A phenylalanine sat near the middle of this target's binding site, its flat, greasy ring reached by several binder side chains at once. Much of the design problem came down to covering that ring while satisfying the polar groups around it. The target was an organic solvent tolerance-like N-terminal domain-containing protein from unclassified Sulfurovum, and the stretch used may be only one of its domains. The binder was a minibinder of 79 residues. Every structure and every outcome described here was computed; nothing was measured.

Target sequence: MRYFTIILLLFTPILYGAKVEITSDKFYADDNSSQIFFVDNVKVTKEQDILFCDLLIVYFNDDQETKKYDASGNVRFEIFRQGSHYKGSAKSVEYIVQLTQYTFKGDAIIHDLTTKRDLFGEVIVLNSTTGKASVKSSLERPSKFIFEMEN

Starting binder sequence: SLSPEEREKIFAKIALEAIRRGAKGPRQMVLEVQKSAGLFKSPRDPVQMASMLFNFGEEYRKMSPEERKEVTEELEKLV

A model of the two together, with the target as the first chain:
């Protein structure tokens, strides 16, 4: 039954929303480097989550598991996780699957639309399971936090 | 571009060939799409197929040997 569901998921519009869908102008796979490249006008979707970039690299470990996604070039995103709603941009975004960890680099901006908090920095780390975020700045550009003040 | 029936048939052919070559996960499934580039007339068709094979390969890796055998049999019905 599960394998019928998997086949059906690949060929029905309702079930595609539960899987990662990647569109781009080009792709290639490199057997030697264990990488897959999606190039130009890249759009990644999963459920309500969406990310746009110029280049997406998918990395695999020795066990053929997806290890990491690396998006770069004019990255823009909107992410929904565990009651959290994030929208933002960066020069690059890394997602480490086993850690459920996003790392946003390069003039990173994240608007947490649920808590109405904004994060700005050179590096922002976000755990998508816990919703925890941290900001790391360069020595020359201190991080800024914008919080909605409680009265 | 490909009709839904053509896409399903091409998907099954590529997945089966990858399985025959010993594919265990998404990387090898997507590599087989690239090796099968001659099946496509438009540059966007192989990208869509690569996305489909990526998702199938992710699920295939998680399957038991019994589940893999059953999925293979179902794919064979599509070609």
């Amino acid at each position: 039954m599960r394998y019928f569901t998997i086949i059906l998921l690949l060929f029905t519009p309702i079930l595609y929303g539960a899987k990662v869908e990647i569109t781009s102008d080009k792709f290639y796979a490199d057997d030697n480097s264990s990488q897959i490249f999606f190039v130009d006008n890249v759009k990644v979707t999963k459920e309500q989550d969406i990310l746009f970039c110029d280049l997406l690299i998918v990395y695999f470990n020795d066990d053929q598991e997806t290890k990491k996604y690396d998006a770069s070039g004019n990255v823009r995103f909107e992410i929904f996780r565990q009651g959290s709603h994030y929208k933002g941009s960066a020069k690059s975004v890394e997602y480490i699957v086993q850690l459920t960890q996003y790392t946003f680099k390069g003039d990173a901006i994240i608007h947490d639309l649920t808590t109405k908090r904004d994060l700005f920095g050179e590096v922002i780390v976000l755990n998508s399971t816990t919703g925890k975020a941290s900001v790391k700045s360069s020595l020359e550009r201190p991080s800024k936090f914008i919080f909605e003040m409680e009265n | 571009s490909l009709s839904p029936e053509e896409r399903e048939k091409i998907f099954a052919k590529i997945a089966l060939e990858a399985i025959r070559r010993g594919a265990k996960g998404p990387r090898q499934m997507v590599l087989e799409v690239q090796k099968s580039a001659g099946l496509f007339k438009s540059p966007r068709d192989p990208v869509q197929m690569a996305s489909m094979l990526f998702n199938f390969g992710e699920e295939y890796r998680k399957m038991s040997p019994e589940e893999r055998k059953e999925v293979t049999e179902e794919l064979e019905k599509l070609v």

The phenylalanine was target F27. In the starting model, binder V30, V33 and Q34 on helix 2 and P46, V47 and A50 on helix 3 all packed against it. Around this greasy center lay a polar rim. Binder Q34 and S51 used their side chains to hydrogen-bond to the backbone of target A29 and I22, and binder R27 formed a salt bridge with target D31. Farther along helix 3, binder F54 filled a second greasy patch made by target V58, F60 and Y69. Helices 1 and 4 touched the target's N-terminal helix, around Y3, I6, L10 and F11. Each variant below changed one or two binder residues and was compared with the working design, meaning the best design up to that point.

The first variant carried the edit Q28→P, on helix 2. It was predicted to be deleterious, so the starting design remained the working design. Q28 had packed on target Q64, and P28 still did. Nearby, the backbone of binder G25 gained a hydrogen bond to Q64 and the R27 side chain gained one to the backbone of target D30, while binder R61 lost its packing on Q64. The contacts therefore did not account for the loss. A likely reason lies in the binder itself, since proline has no backbone N–H to give and usually fits poorly inside a helix.

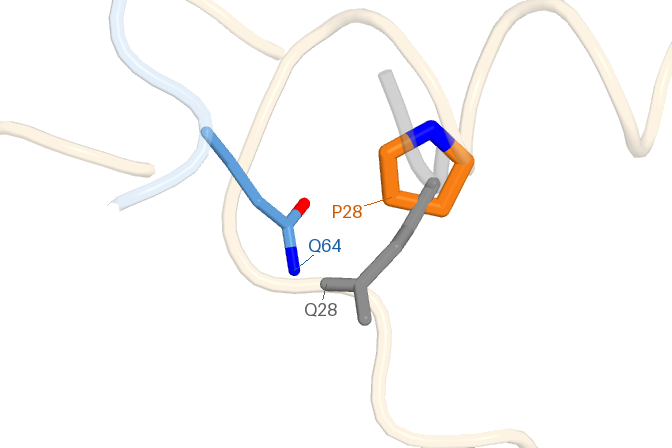
The edit Q28→P in close-up, with the old side chain in gray, the new one in orange and target residue Q64 in blue. In every panel, a dashed line is a polar contact in that particular model; the discussion ignores those that don't recur across predictions.

Next came Q34→V, also on helix 2. This edit was predicted to be strongly deleterious, and it was dropped. Q34 had packed on target F27, Y28 and A29, and its side chain had hydrogen-bonded to the backbone of A29. V34 kept only the packing on F27; binder L31 picked up a contact with target D30. Valine is greasy enough for the aromatic ring but cannot form a hydrogen bond through its side chain, so the backbone at A29 probably lost a partner that mattered.

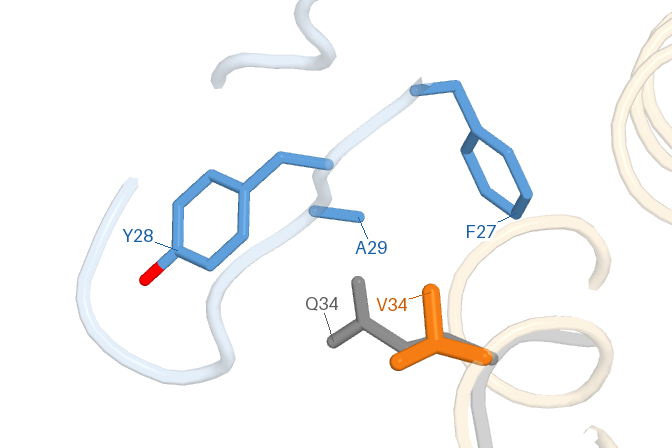
The edit Q34→V beside target residues F27, Y28 and A29.

The third variant paired P26→I on helix 2 with E59→Y on helix 3. Together they were predicted to be strongly deleterious, and the working design stood. P26 had packed on target F60 and Q64, whereas E59 had made no lasting contact with the target. Neither new side chain could be placed reliably in the model, so there were no new contacts to interpret. With two edits made at once, the loss cannot be assigned to either.

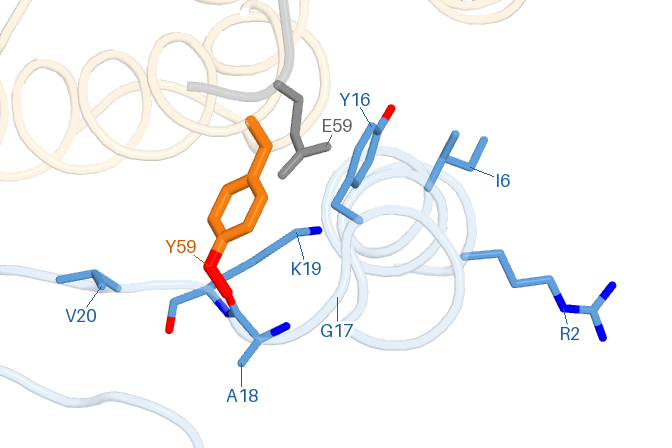
The edit E59→Y, shown with target residues R2, I6, Y16, G17, A18, K19 and V20.

V47→S altered the center of helix 3. The variant was predicted to be deleterious and was not kept. V47 had packed on target T23, S24, K26, F27 and F38, a broad contact for a modest side chain. S47 packed only on S24, though its side chain also hydrogen-bonded to that residue's backbone, and the backbone of binder R27 gained a hydrogen bond to target Q64. Serine is smaller and more polar than valine, so the new hydrogen bonds probably did not make up for the lost greasy contact with F27 and F38.

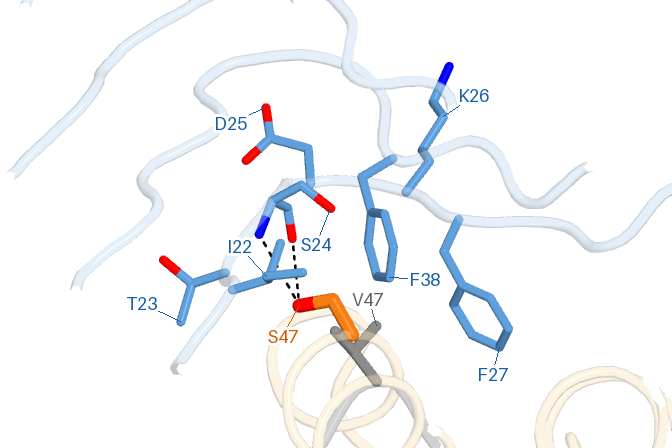
The edit V47→S among target residues I22, T23, S24, D25, K26, F27 and F38.

The following variant combined E59→Q on helix 3 with L75→I on helix 4. The pair was predicted to be neutral, leaving the working design in place. Neither original residue had held a steady contact with the target. Q59 came only lightly against target L9, and I75 only lightly against target L10. Edits that trade almost nothing for almost nothing would be expected to change little, and that is what the prediction showed.

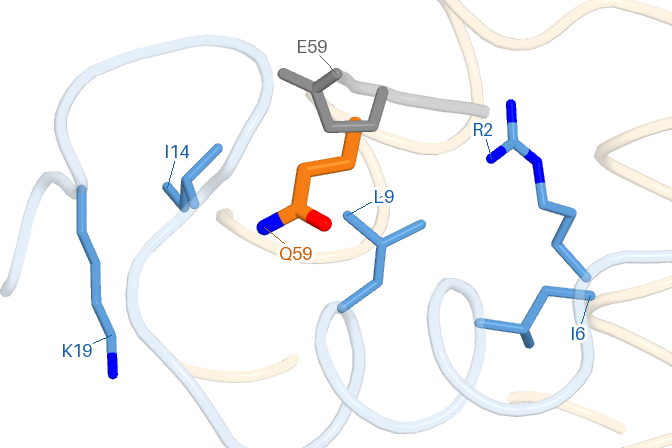
The edit E59→Q near target residues R2, I6, L9, I14 and K19.

S51→L on helix 3 was then tried together with E70→L on helix 4. This variant was predicted to be deleterious, and neither edit was adopted. The S51 side chain had hydrogen-bonded to the backbone of target I22; L51 packed on E21 and I22 instead. L70 still packed on target Y3, as E70 had. Elsewhere, binder F54 gained packing on target I36, but V47 lost its contact with S24, and N55 lost both its packing on K19 and its hydrogen bond to the backbone of V20. Leucine's side chain cannot replace a hydrogen bond, which may explain part of the result, although the two edits were not separated.

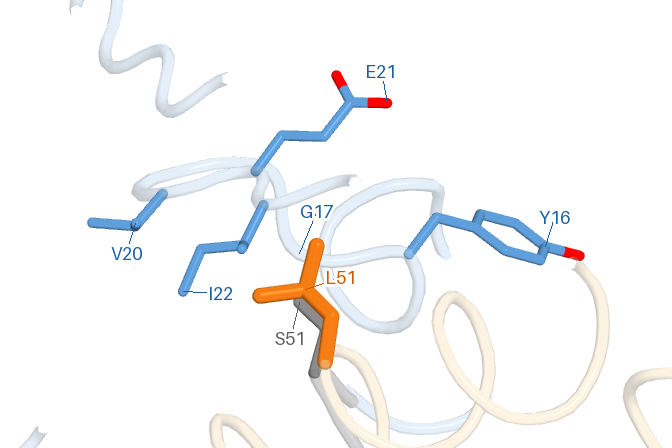
The edit S51→L alongside target residues Y16, G17, V20, E21 and I22.

With E59→N, position 59 was changed on its own. The edit was predicted to be neutral, and the working design was retained. Neither E59 nor N59 made a steady contact with the target. The swap removed a negative charge and shortened the side chain, apparently at no cost in this setting.

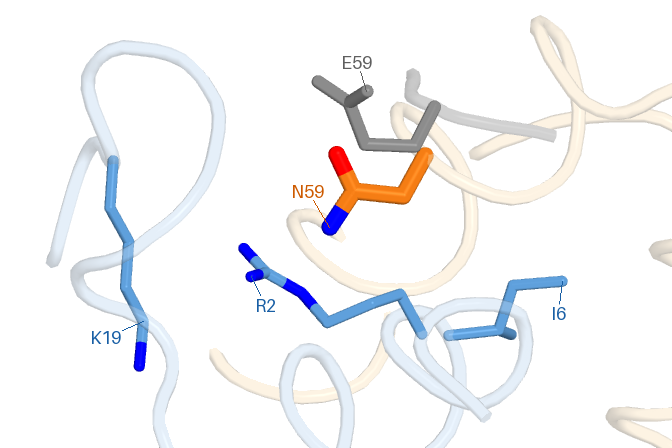
The edit E59→N, with target residues R2, I6 and K19.

Q34→E and S51→K were introduced together, on helices 2 and 3. The combination was predicted to be strongly deleterious and went no further. Both original side chains had hydrogen-bonded to the target's backbone, Q34 at A29 and S51 at I22, and Q34 had also packed on F27, Y28 and A29. The model offered no trustworthy position for either replacement. Each edit put a charge where an uncharged polar group had been, which may have been costly beside so greasy a surface, but the variant does not show which edit did the harm.

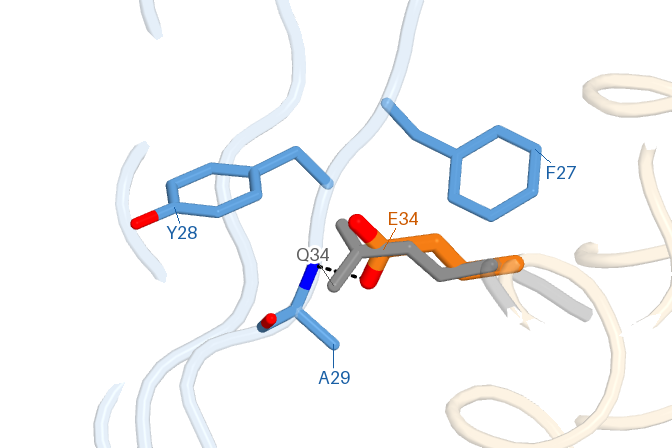
The edit Q34→E facing target residues F27, Y28 and A29.

Another double variant joined V33→L on helix 2 to N55→D on helix 3. It was predicted to be strongly deleterious, so both positions kept their original residues. V33 had packed on target F27. N55 had packed on target K19, and its side chain had hydrogen-bonded to the backbone of V20. Neither new residue was placed with confidence, and so the contacts cannot say whether the larger greasy side chain, the new negative charge or both were at fault.

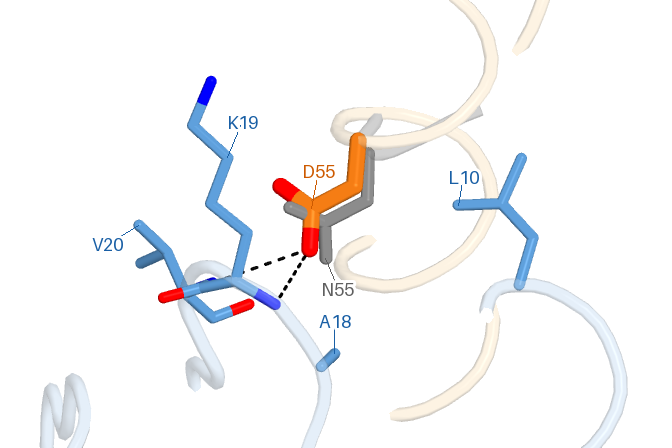
The edit N55→D close to target residues L10, A18, K19 and V20.

The next pair, S51→A with E70→K, returned to helices 3 and 4. It was predicted to be deleterious, and the working design was unchanged. A51 made only light contact with target I22, without the hydrogen bond S51 had formed to its backbone. K70 had no steady contact with the target, whereas E70 had packed on Y3. Alanine is close to serine in size but lacks the hydroxyl, so the missing hydrogen bond is a reasonable suspect; the lost contact at position 70 may also have contributed.

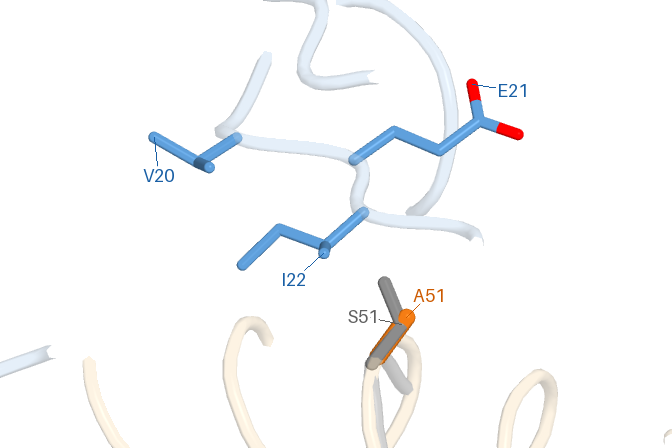
The edit S51→A by target residues V20, E21 and I22.

R61→N, toward the end of helix 3, was predicted to be neutral and was not carried forward. R61 had packed on target Q64 and E65 and formed a salt bridge with E65. N61 gave that up, but its side chain hydrogen-bonded to the backbone of target D63. Around it, binder F54 gained packing on I36, Q28 lost its contact with Q64, and Q34 lost its packing on A29. One polar interaction seems to have stood in for another, with the smaller shifts roughly balancing.

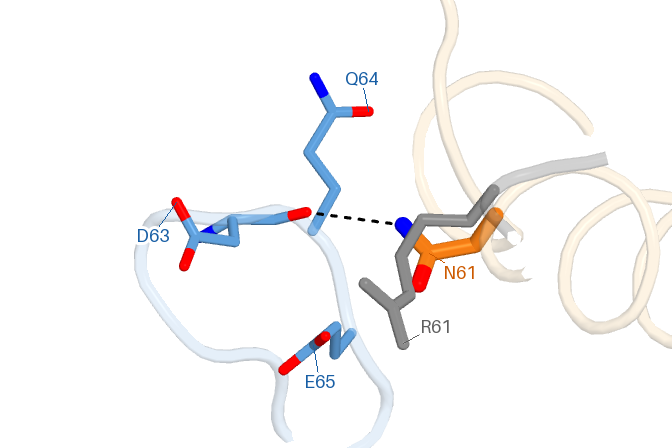
The edit R61→N, shown with target residues D63, Q64 and E65.

V33→Y and V47→W placed two large aromatic residues where valines had been. Together they were predicted to be strongly deleterious, and both valines stayed. V33 had packed on target F27, and V47 on T23, S24, K26, F27 and F38. Neither aromatic side chain had a dependable placement. Both are far bulkier than valine, so crowding is a plausible cause, though the variant cannot divide the blame.

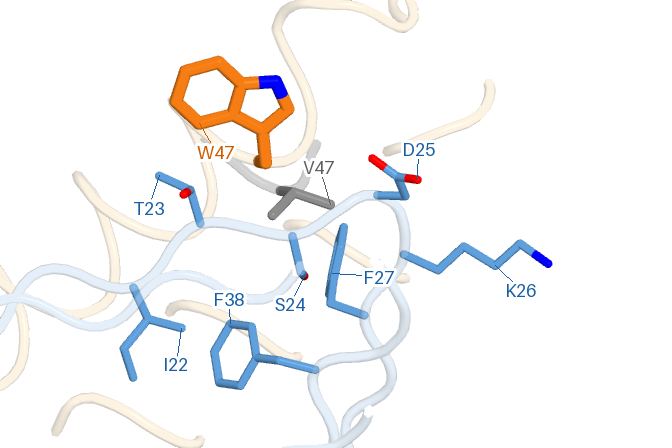
The edit V47→W against target residues I22, T23, S24, D25, K26, F27 and F38.

The next variant changed P46→S on helix 3 and V71→A on helix 4. It was predicted to be strongly beneficial, and with both edits it became the new working design. The contacts explain little of this. P46 had packed on target F27, while S46 only grazed it. V71 had made no steady contact, and A71 came lightly against target I6. The backbone of binder R27 also gained a hydrogen bond to target Q64. That bond may have helped, but it seems small for so large a gain, and the two edits were never tested apart.

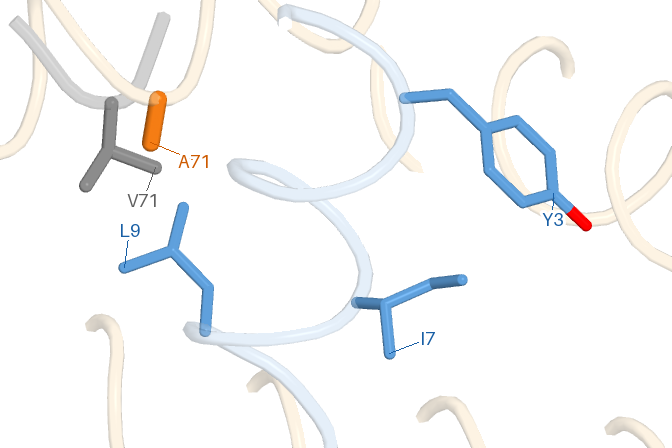
The edit V71→A near target residues Y3, I7 and L9.

On this new background, R44→Y was combined with V47→W, both on helix 3. The variant was predicted to be strongly deleterious and was set aside. R44 had only brushed target S24 and D25, while V47 still packed on T23, S24, K26, F27 and F38. Again, no reliable placement emerged for either new side chain. Tryptophan at position 47 had now appeared in two poor variants, each time with a second edit, which fits the idea that it is too large there without proving it.

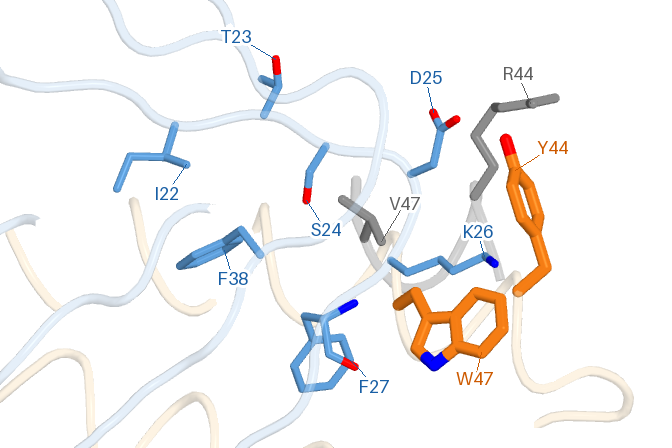
The edits V47→W and R44→Y around target residues I22, T23, S24, D25, K26, F27 and F38.

F11→Y, on helix 1, was predicted to be neutral, and the working design kept its phenylalanine. In this background neither F11 nor Y11 made a steady contact with the target. The edit adds a hydroxyl to an aromatic ring of nearly the same size, and with no firm contact at stake little change would be expected.

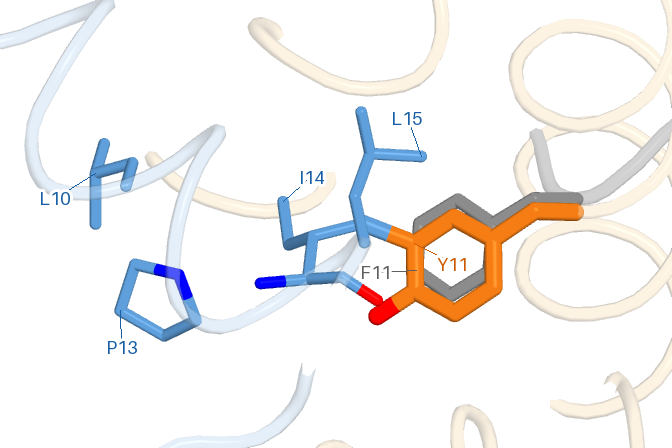
The edit F11→Y, with target residues L10, P13, I14 and L15.

E58→A on helix 3 and L78→I on helix 4 were tried as a pair. They were predicted to be neutral and were not adopted. The E58 side chain had hydrogen-bonded to target T66, and A58 made no steady contact. L78 had lightly touched target Y3; I78 lightly touched I7. Binder L31 lost its packing on A29, while the R61 side chain gained a hydrogen bond to the backbone of D63, which may have offset what was lost.

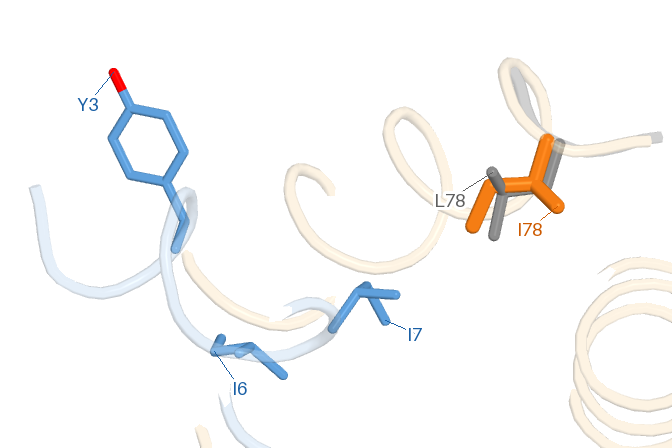
The edit L78→I by target residues Y3, I6 and I7.

R27→H, on helix 2, was tested alone. It was predicted to be beneficial and was carried forward, joining S46 and A71 in the working design. R27 had formed a salt bridge with target D31, packed on S34 and F60, and hydrogen-bonded to Q64 through its backbone. H27 kept that backbone bond but lost the salt bridge. In return its side chain hydrogen-bonded to the backbone of D30 and Q35, and it packed on D31, S34, Q35, I36 and F60. Binder E59 also gained a salt bridge with target K19. Histidine's ring is flat, aromatic and polar, which probably suits a spot that offers both backbone groups and greasy surface.

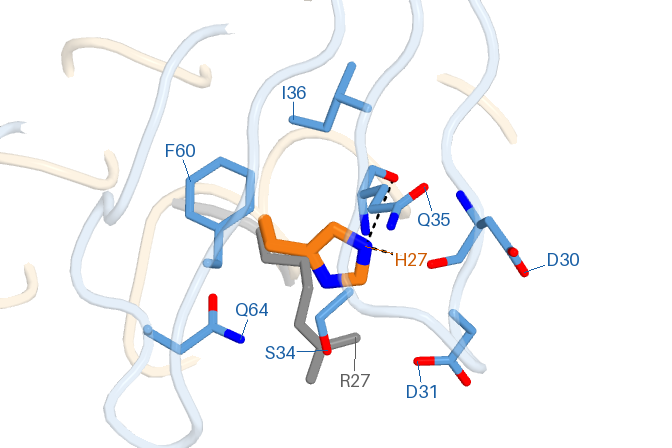
The edit R27→H amid target residues D30, D31, S34, Q35, I36, F60 and Q64.

Then P43→N on helix 3 was paired with L75→I on helix 4. The variant was predicted to be neutral, and the working design stayed as it was. P43 had packed on target K26, while N43 only skimmed D25 and K26. Binder R44 lost its packing on D25, and position 75 had no steady contact before or after. These were small losses at the edge of the interface, and they appear to have mattered little.

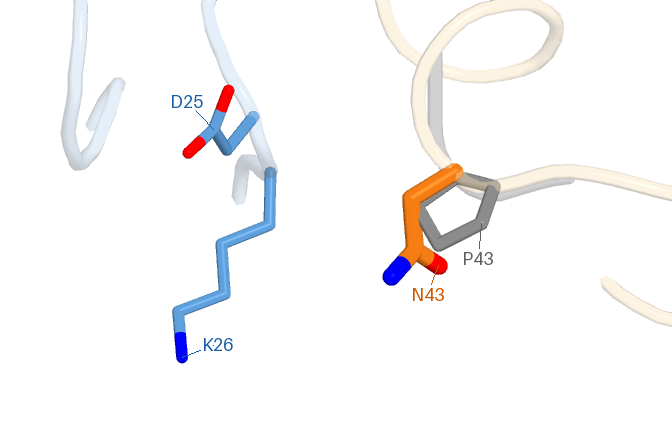
The edit P43→N next to target residues D25 and K26.

P26→H, on helix 2, was predicted to be strongly deleterious, and P26 was retained. P26 had packed on target F60 and Q64. H26 still packed on F60, and its side chain formed hydrogen bonds to the backbone of Q64 and to T66. Against that, binder R44 lost a hydrogen bond to the backbone of S24, and E58 lost its own to T66. The gains and losses look too evenly matched to explain so large a drop, and the cause remains open.

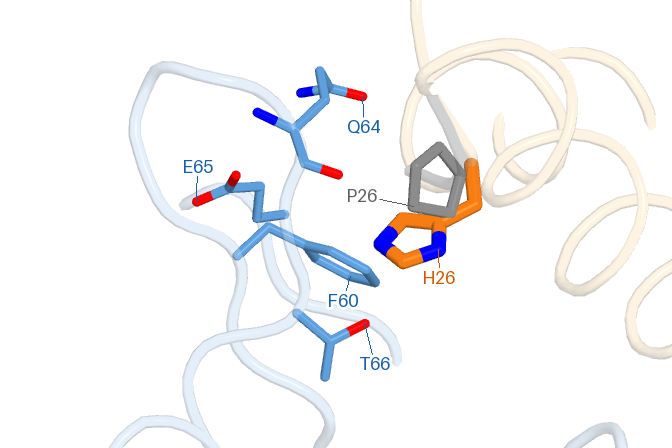
The edit P26→H beside target residues F60, Q64, E65 and T66.

The best design overall was therefore the starting binder with three edits, P46→S, V71→A and R27→H, and it was predicted to be far better than the start.

Final binder sequence: SLSPEEREKIFAKIALEAIRRGAKGPHQMVLEVQKSAGLFKSPRDSVQMASMLFNFGEEYRKMSPEERKEATEELEKLV

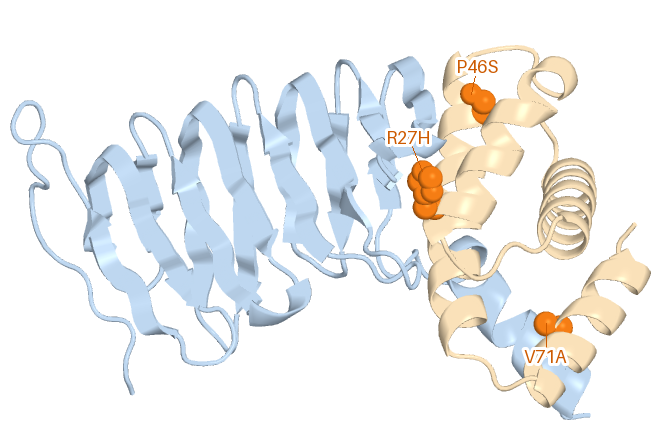
The whole final complex, with the target in pale blue, the binder in pale orange and the side chains that differ from the start as orange spheres.

For this target, the predictions favor a compact greasy center with well-matched polar groups around it. Facing target F27, binder positions 30, 33, 47 and 50 carried small or medium greasy side chains. Valine at 47 is the best supported: serine alone was worse, and both variants with tryptophan were much worse, though each included another edit. Valine at 33 also looks worth keeping, but its replacements were tried only in pairs.

Position 34 needs a side chain that can both pack on F27 and hydrogen-bond to the backbone of A29. Glutamine did both, and valine alone was much worse. At position 51, serine's hydrogen bond to the backbone of I22 seems valuable, since leucine, alanine and lysine all appeared in poorer variants, always with a partner edit. At position 27, the predictions prefer histidine to arginine. Proline is favored at position 26, where histidine alone was much worse, but not at position 28.

Phenylalanine at 54, which fills the patch formed by V58, F60 and Y69, and asparagine at 55, which bonds to the backbone of V20, are sensible to keep, although 54 was never changed and 55 only in company. Positions 11, 43, 58, 59 and 61 each accepted at least one edit without a predicted penalty, which makes them freer places to vary. Glutamate at 59 deserves some caution, because its salt bridge with K19 appeared only after its neutral replacements had been tried. The pair S46 and A71 is best kept together until each has been tested alone. Above all, the predictions advise against forcing bulky aromatics into the center, or giving up a hydrogen bond to the target's backbone with nothing to replace it.